The target is a SET domain-containing protein from the Terrabacteria group.

Target sequence: MWFDHRLVMRPSPIHGVGTFTTQDITAGELLILVTGGLIYTREDRDLGRVRLAGELYNEEELPTGELIVTPKVFHYYINHADEPNIVDLTRHPASTQYVALRDIRAGEELTARYL

Starting minibinder: MLRIIDEVNDEEYEIDTSSLQYNFDDGEIILRKKGDKYYIIYISEDGEESKMEVLAEVFEDFLAFLLHLVDQSR

Backbone model:
Amino acid sequence: MWFDHRLVMRPSPIHGVGTFTTQDITAGELLILVTGGLIYTREDRDLGRVRLAGELYNEEELPTGELIVTPKVFHYYINHADEPNIVDLTRHPASTQYVALRDIRAGEELTARYL
Amino acid sequence: MLRIIDEVNDEEYEIDTSSLQYNFDDGEIILRKKGDKYYIIYISEDGEESKMEVLAEVFEDFLAFLLHLVDQSR
Repeated sequence: MWFDHRLVMRPSPIHGVGTFTTQDITAGELLILVTGGLIYTREDRDLGRVRLAGELYNEEELPTGELIVTPKVFHYYINHADEPNIVDLTRHPASTQYVALRDIRAGEELTARYL
Repeated sequence: MLRIIDEVNDEEYEIDTSSLQYNFDDGEIILRKKGDKYYIIYISEDGEESKMEVLAEVFEDFLAFLLHLVDQSR
């Protein structure tokens, strides 16, 4: 897990809480890296061996057929825009790598396109 | 490793997270409360610190998630 020191979370005019930059960001800079999660099998889930707090996590299927749970913290507090200023380069259930799509000025809110 | 630092009340907790499959990064997560401010801090395995000031609700949500994962692994 890594996040740029210029980032802060504040009340957002778009929705709820948003992530903002306190300084100028140049296009292509890495801003947020979140990796890892809790990995388990579908059998473990079906047998009740894993019990999860539903609203605070993402559950996705890995290429292996296993399930992974990751925290929503950075995903949940980055708001959507149709013309976003950041993008997730990895597009992998176990990894999030947000980079700047364009120059972002100090005080701007970071936005991503939800799928 | 999860560390919770409450500088207002001079309290600190360390929670062993080595049994969790969550930490692909092998780093340390620090949840720090200092004055009226809240921080999520990550220290990588090579000692590089990343730090974000967050709202109290974000701090509490992330703490609850991490504690829930620890309870799951017990």

All structures and effects on binding are computed estimates, untested by experiment.

Problem: The starting binder has no reliably modelled position on the target. What follows from mutating its tyrosine 42 to phenylalanine, valine 58 to methionine and glutamine 72 to aspartate?

Solution: Affinity is expected to stay about the same. Placement remains uncertain, and the starting design stays the current lead.

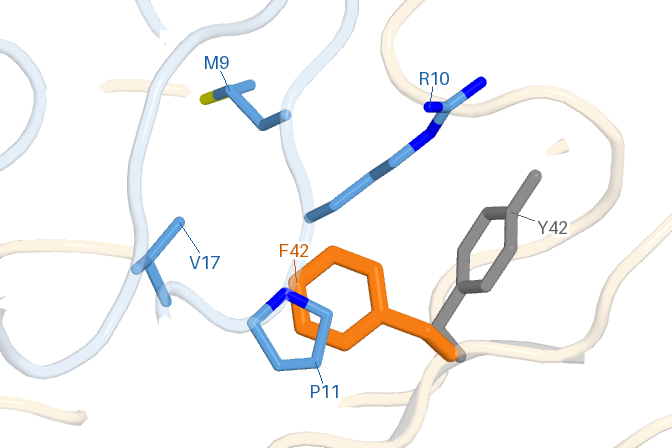
Tyrosine 42 to phenylalanine, overlaid on the new pose near target Met9, Arg10, Pro11 and Val17, with the old side chain gray, the new orange and target residues blue. Here and below, any dashes link polar atoms that lie close in one sampled model; the description keeps to bonds found in a majority of the models.

Problem: What about glutamate 53 to tyrosine in the binder's fifth strand, with glutamate 57 to methionine in its helix?

Solution: The pair is expected to reduce affinity and is dropped. Neither model shows dependable contacts to explain why.

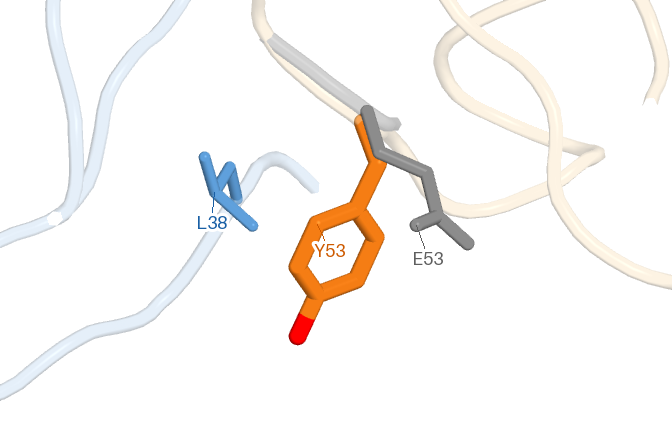
Glutamate 53 to tyrosine, overlaid on the new pose near target Leu38.

Problem: How does serine 50 to glycine, in that same strand, fare?

Solution: It is expected to reduce affinity. Glycine may loosen the strand, though the binder's placement is too uncertain to tell.

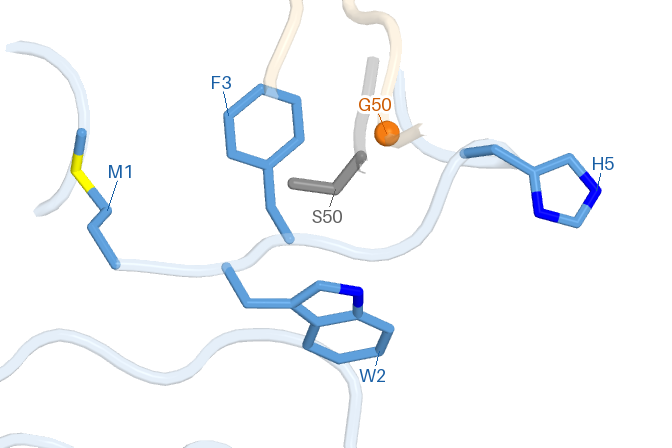
Serine 50 to glycine, near target Met1, Trp2, Phe3 and His5.

Problem: What happens with leucine 20 to proline in a loop and glutamine 72 to leucine in the helix?

Solution: Together they are expected to enhance affinity, and this becomes the current lead. A credible pose emerges, with Leu72 against target Leu38 and Pro20 making no consistent contact. Hydrophobic packing or a stiffer loop could be responsible.

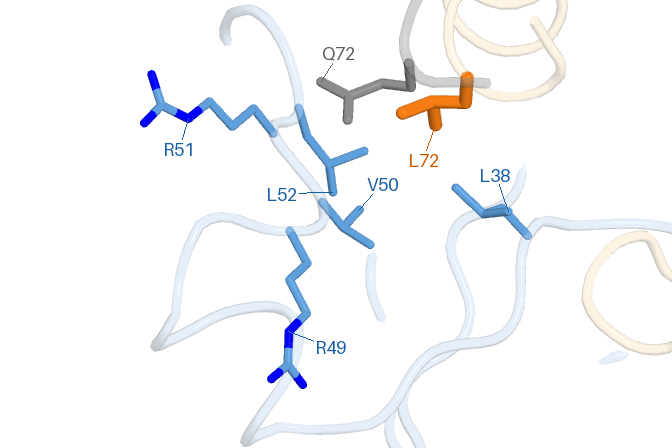
Glutamine 72 to leucine, near target Leu38, Val50 and Arg51.

Problem: The binder's helical Phe65 rests on target Tyr57, Val69, Thr70 and Pro71. What does phenylalanine 65 to leucine do?

Solution: The mutation is expected to reduce affinity. Leu65 picks up target Leu56 but loses Val69 and Thr70, while binder Leu69 leaves target Leu38. The broad ring probably covers this patch better.

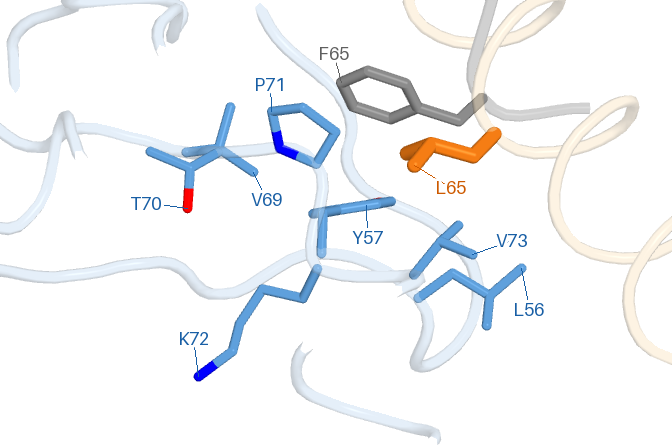
Phenylalanine 65 to leucine, near target Tyr57, Val69, Thr70 and Pro71.

Problem: Binder Leu55, in a loop, lies against target Arg10, Pro11 and Val17. What comes of leucine 55 to lysine?

Solution: This is expected to reduce affinity sharply. The pose becomes unreliable, plausibly because a positive charge replaces nonpolar packing beside the target's arginine.

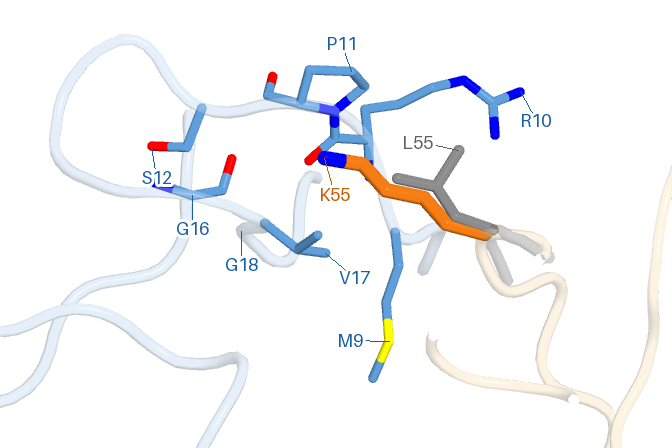
Leucine 55 to lysine, overlaid on the earlier pose near target Arg10, Pro11 and Val17.

Problem: Binder Glu53 touches target Val8, pairs backbones with Met9 and forms a salt bridge with Arg10; binder Glu57 grazes target Val17. What about glutamate 53 to aspartate with glutamate 57 to asparagine?

Solution: The combination is expected to reduce affinity, and no clear pose survives. Aspartate favors strands less than glutamate does, but either mutation could be responsible.

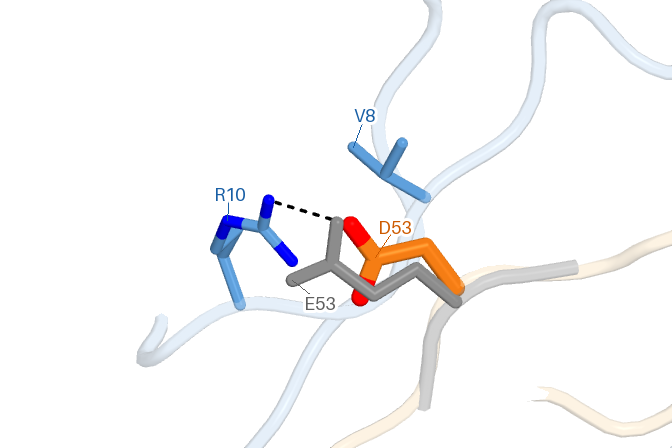
Glutamate 53 to aspartate, near target Val8 and Arg10.

Problem: The binder's loop residue Gln21 touches target Leu38 and pairs backbones with Ile39. This trial combines glutamine 21 to tryptophan with phenylalanine 59 to leucine and aspartate 71 to glutamate, at helix positions lacking steady contacts. What results?

Solution: The trio is expected to enhance affinity and becomes the current lead. Trp21 keeps the old contacts and adds target Tyr40, Asp44, Arg49 and Val50, while the other two remain unengaged. The large ring is a plausible contributor, though it is not tested alone.

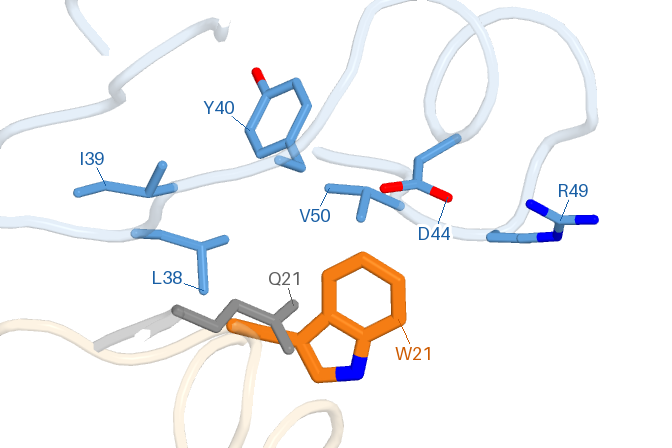
Glutamine 21 to tryptophan, near target Leu38, Tyr40, Asp44, Arg49 and Val50.

Problem: Binder Glu49, in the fifth strand, has no lasting target contact. What is the effect of glutamate 49 to valine?

Solution: It is expected to reduce affinity. Val49 makes no steady contact either. Among shifts elsewhere, binder Trp21 loses target Tyr40, but the cause is unclear.

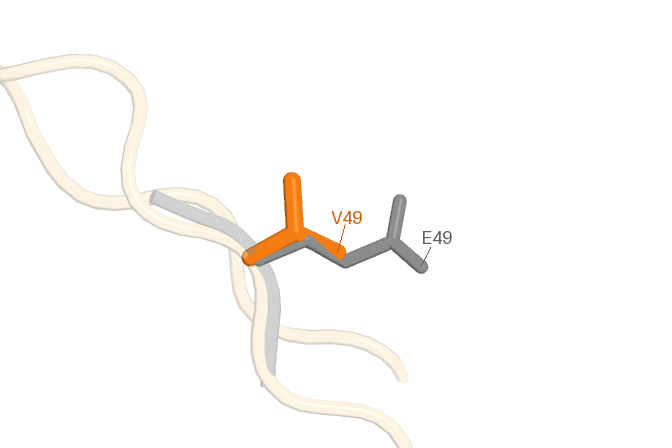
Glutamate 49 to valine, with no target residue close enough to draw.

Problem: Binder Met52 nestles against target Phe3, Leu7 and Met9, and Glu53 contacts target Val8, Met9 and Arg10. How do methionine 52 to isoleucine and glutamate 53 to lysine fare?

Solution: They are expected to reduce affinity greatly, leaving the binder's position uncertain. Lysine may repel target Arg10, and branched isoleucine may fit poorly where flexible methionine sat.

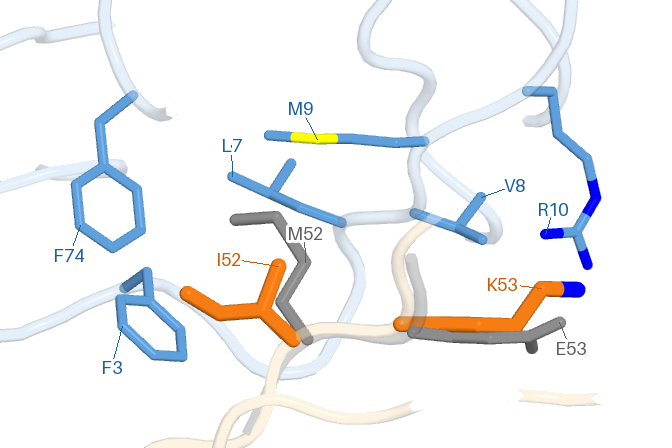
Methionine 52 to isoleucine and glutamate 53 to lysine, overlaid on the earlier pose near target Phe3, Leu7, Met9 and Arg10.

Problem: The binder's helical Phe62 contacts target Met1, Pro71, Val73 and Phe74. What if phenylalanine 62 to valine joins methionine 52 to isoleucine and leucine 55 to arginine?

Solution: This set is expected to reduce affinity severely. No dependable pose remains, probably because three hydrophobic contact points change at once.

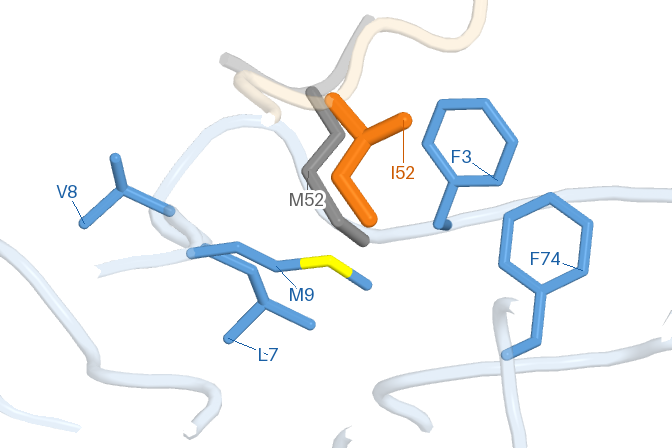
Methionine 52 to isoleucine, overlaid on the earlier pose near target Phe3, Leu7, Met9 and Phe74.

Problem: Near the end of the binder's helix, Leu72 touches target Leu38 and Val50. What does leucine 72 to asparagine bring?

Solution: It is expected to enhance affinity greatly and becomes the current lead. Asn72 keeps both contacts and hydrogen-bonds to the backbone of target Arg51, which leucine's side chain cannot do. That bond may anchor the helix end. Elsewhere, binder Asp25 and Ile29 gain contact with target Met1.

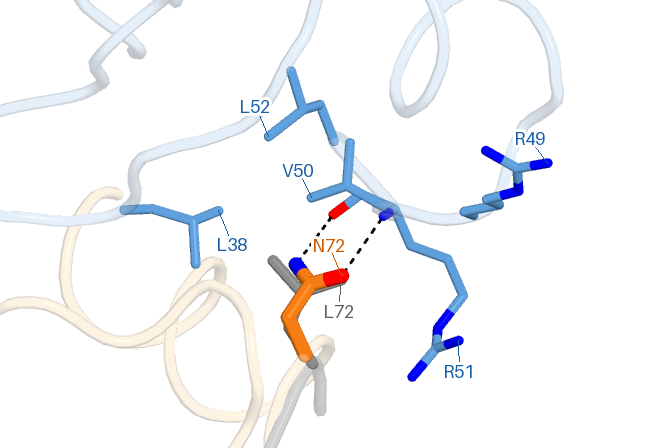
Leucine 72 to asparagine, near target Leu38, Val50 and Arg51.

Problem: The binder's strand residue Val54 sits against target Met9. How does valine 54 to leucine compare?

Solution: The swap is expected to reduce affinity substantially. Leu54 still touches target Met9, but binder Trp21 loses target Tyr40 and Asp44. The longer side chain may shift the whole binder.

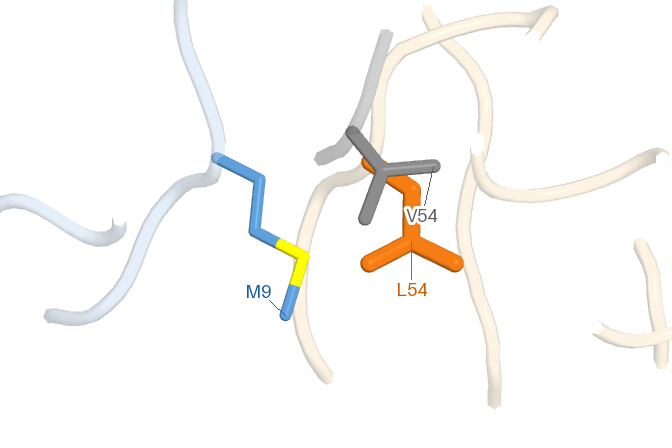
Valine 54 to leucine, near target Met9.

Problem: Binder Leu55 covers target Arg10, Pro11 and Val17, and binder Leu69 touches target Leu38. What follows leucine 55 to valine with leucine 69 to phenylalanine?

Solution: Together they are expected to reduce affinity markedly. Phe69 keeps target Leu38, but Val55 reaches only Val17, suggesting that valine is too short, though the bulkier ring may also matter.

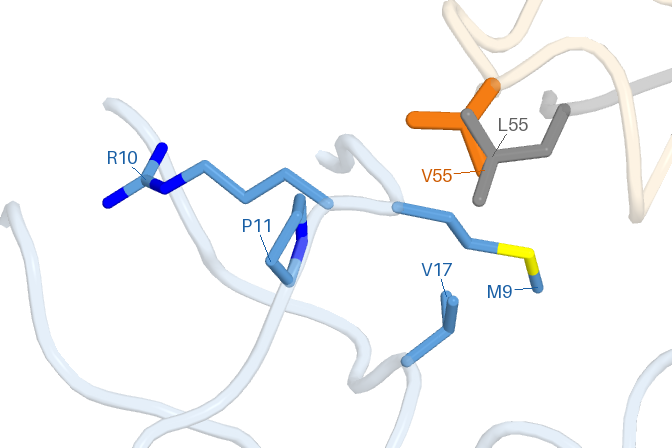
Leucine 55 to valine, near target Arg10, Pro11 and Val17.

Problem: Binder Lys51 brushes target Phe3, Asp4 and His5; Val58 meets target Met9, Val73 and Tyr77; and Phe65 covers target Gly37 and Val69 through Pro71. What about lysine 51 to arginine, valine 58 to isoleucine and phenylalanine 65 to alanine?

Solution: These mutations are expected to reduce affinity considerably. Arg51 stays peripheral, Ile58 trades target Val73 for Val17, and Ala65 packs only against target Pro71, despite a backbone hydrogen bond to Tyr57. Losing the ring probably contributes, as the leucine trial at this position suggests.

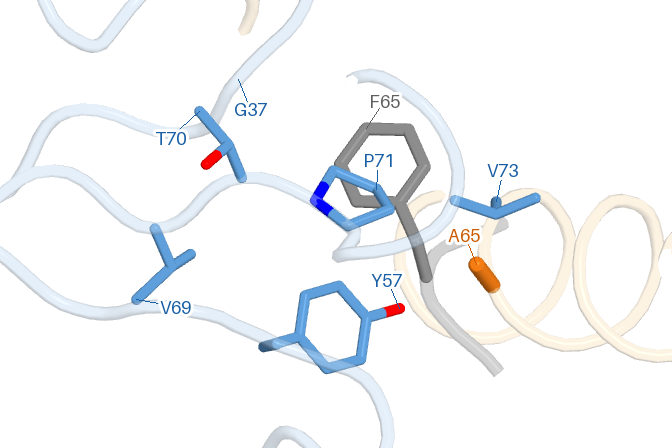
Phenylalanine 65 to alanine, near target Gly37, Val69, Thr70 and Pro71.

Problem: Binder Asn23 pairs backbones with target Gly37, Ser50 hydrogen-bonds to the backbone of target Phe3, and Met52 touches target Phe3, Leu7, Met9 and Phe74. What comes of asparagine 23 to threonine, serine 50 to leucine and methionine 52 to leucine?

Solution: The three are expected to reduce affinity steeply, and the pose becomes uncertain. Removing serine's hydroxyl and reshaping the hydrophobic contact could both contribute.

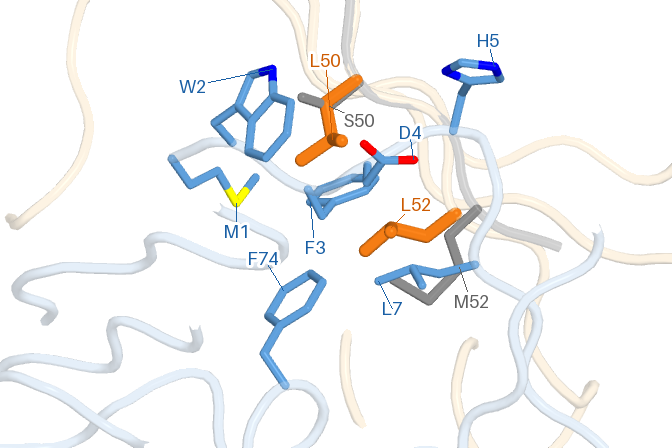
Methionine 52 to leucine and serine 50 to leucine, overlaid on the earlier pose near target Trp2, Phe3, Leu7 and Phe74.

Problem: Binder Trp21 hydrogen-bonds to target Asp44 amid broad packing, Tyr42 touches target Met1 and Phe3, and His68 meets target Leu52, Ala53 and Tyr57. How do tryptophan 21 to phenylalanine, tyrosine 42 to phenylalanine and histidine 68 to glutamate fare?

Solution: They are expected to reduce affinity strongly. Phe21 loses that hydrogen bond and its packing with target Leu38, Ile39 and Arg49, while Glu68 loses target Leu52 and Tyr57. These losses apparently outweigh new contacts, such as binder Phe42 reaching target Phe74.

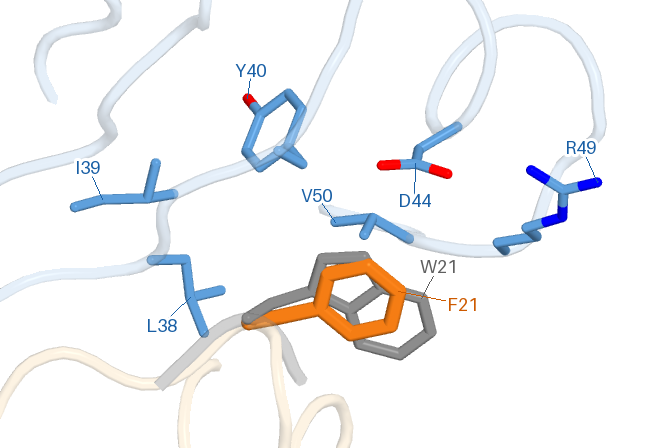
Tryptophan 21 to phenylalanine, near target Leu38, Tyr40, Asp44 and Arg49.

Problem: The binder's loop residue Phe24 lies on target Met1, Gly36, Gly37 and Pro71, Glu57 on target Val17, and Phe65 on target Gly37 and Val69 through Pro71. What results from phenylalanine 24 to glutamate, glutamate 57 to aspartate and phenylalanine 65 to tyrosine?

Solution: This combination is expected to reduce affinity heavily. Glu24 and Asp57 only skim the target, and Tyr65 loses target Gly37. A charge at position 24 probably suits that largely nonpolar surface poorly.

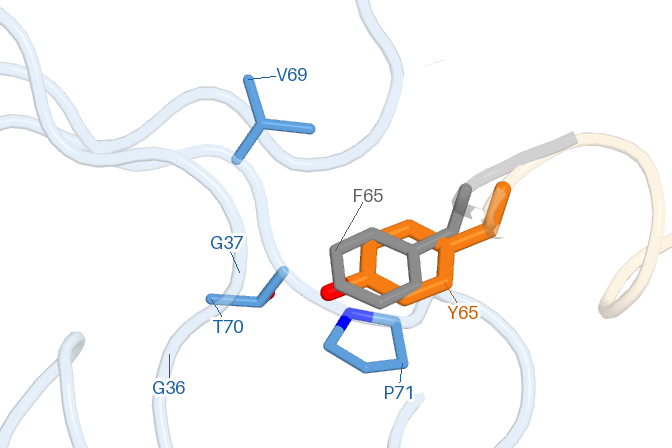
Phenylalanine 65 to tyrosine, near target Gly37, Val69, Thr70 and Pro71.

Problem: Binder Glu53 contacts target Val8 and Met9, and the helical Asp61 hydrogen-bonds to target Tyr77. What about glutamate 53 to aspartate with aspartate 61 to asparagine?

Solution: The pair is expected to reduce affinity. Asp53 keeps its contacts and gains a salt bridge with target Arg10, but Asn61 loses the hydrogen bond, perhaps because a neutral amide is a weaker acceptor.

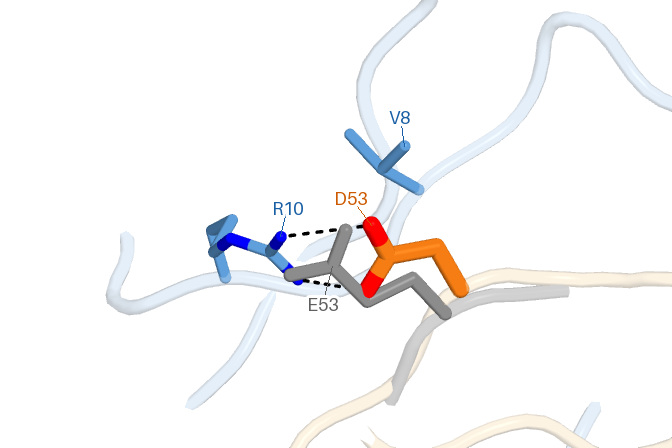
Glutamate 53 to aspartate, near target Val8 and Arg10.

The best design overall carries Pro20, Trp21, Leu59, Glu71 and Asn72, and is expected to bind far more strongly than the starting binder.

Final sequence: MLRIIDEVNDEEYEIDTSSPWYNFDDGEIILRKKGDKYYIIYISEDGEESKMEVLAEVLEDFLAFLLHLVENSR

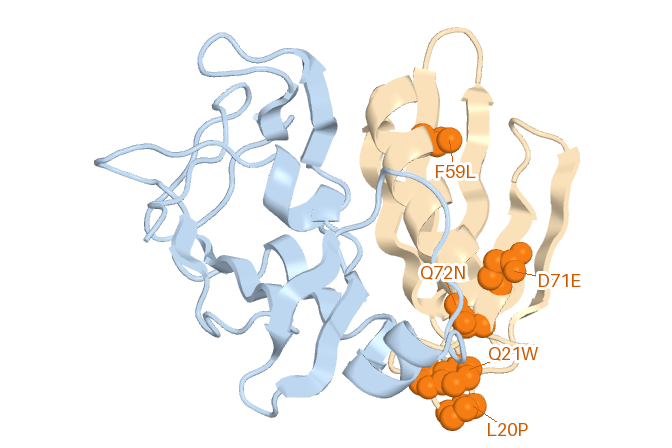
The final complex, with the target pale blue, the binder pale orange and side chains that differ from the start as orange spheres.

The predictions favor a binder with tryptophan at 21, spanning target Leu38 to Tyr40 and bonding to Asp44, and phenylalanines at 24, 62 and 65 around target Pro71. Along the target's Val8 and Met9, they favor a paired strand with flexible Met52, Glu53 and compact Val54, followed by leucine at 55 against Pro11 and Val17. Polar binder residues complete the interface: Ser50 bonds to target Phe3, Asp61 to Tyr77, His68 to Ala53, and Glu71 and Asn72 to Arg51. The models argue against positive charges at binder positions 53 and 55, extra bulk at 54, and smaller replacements for the aromatic rings, although several of these preferences rest on mutations tried only in combination.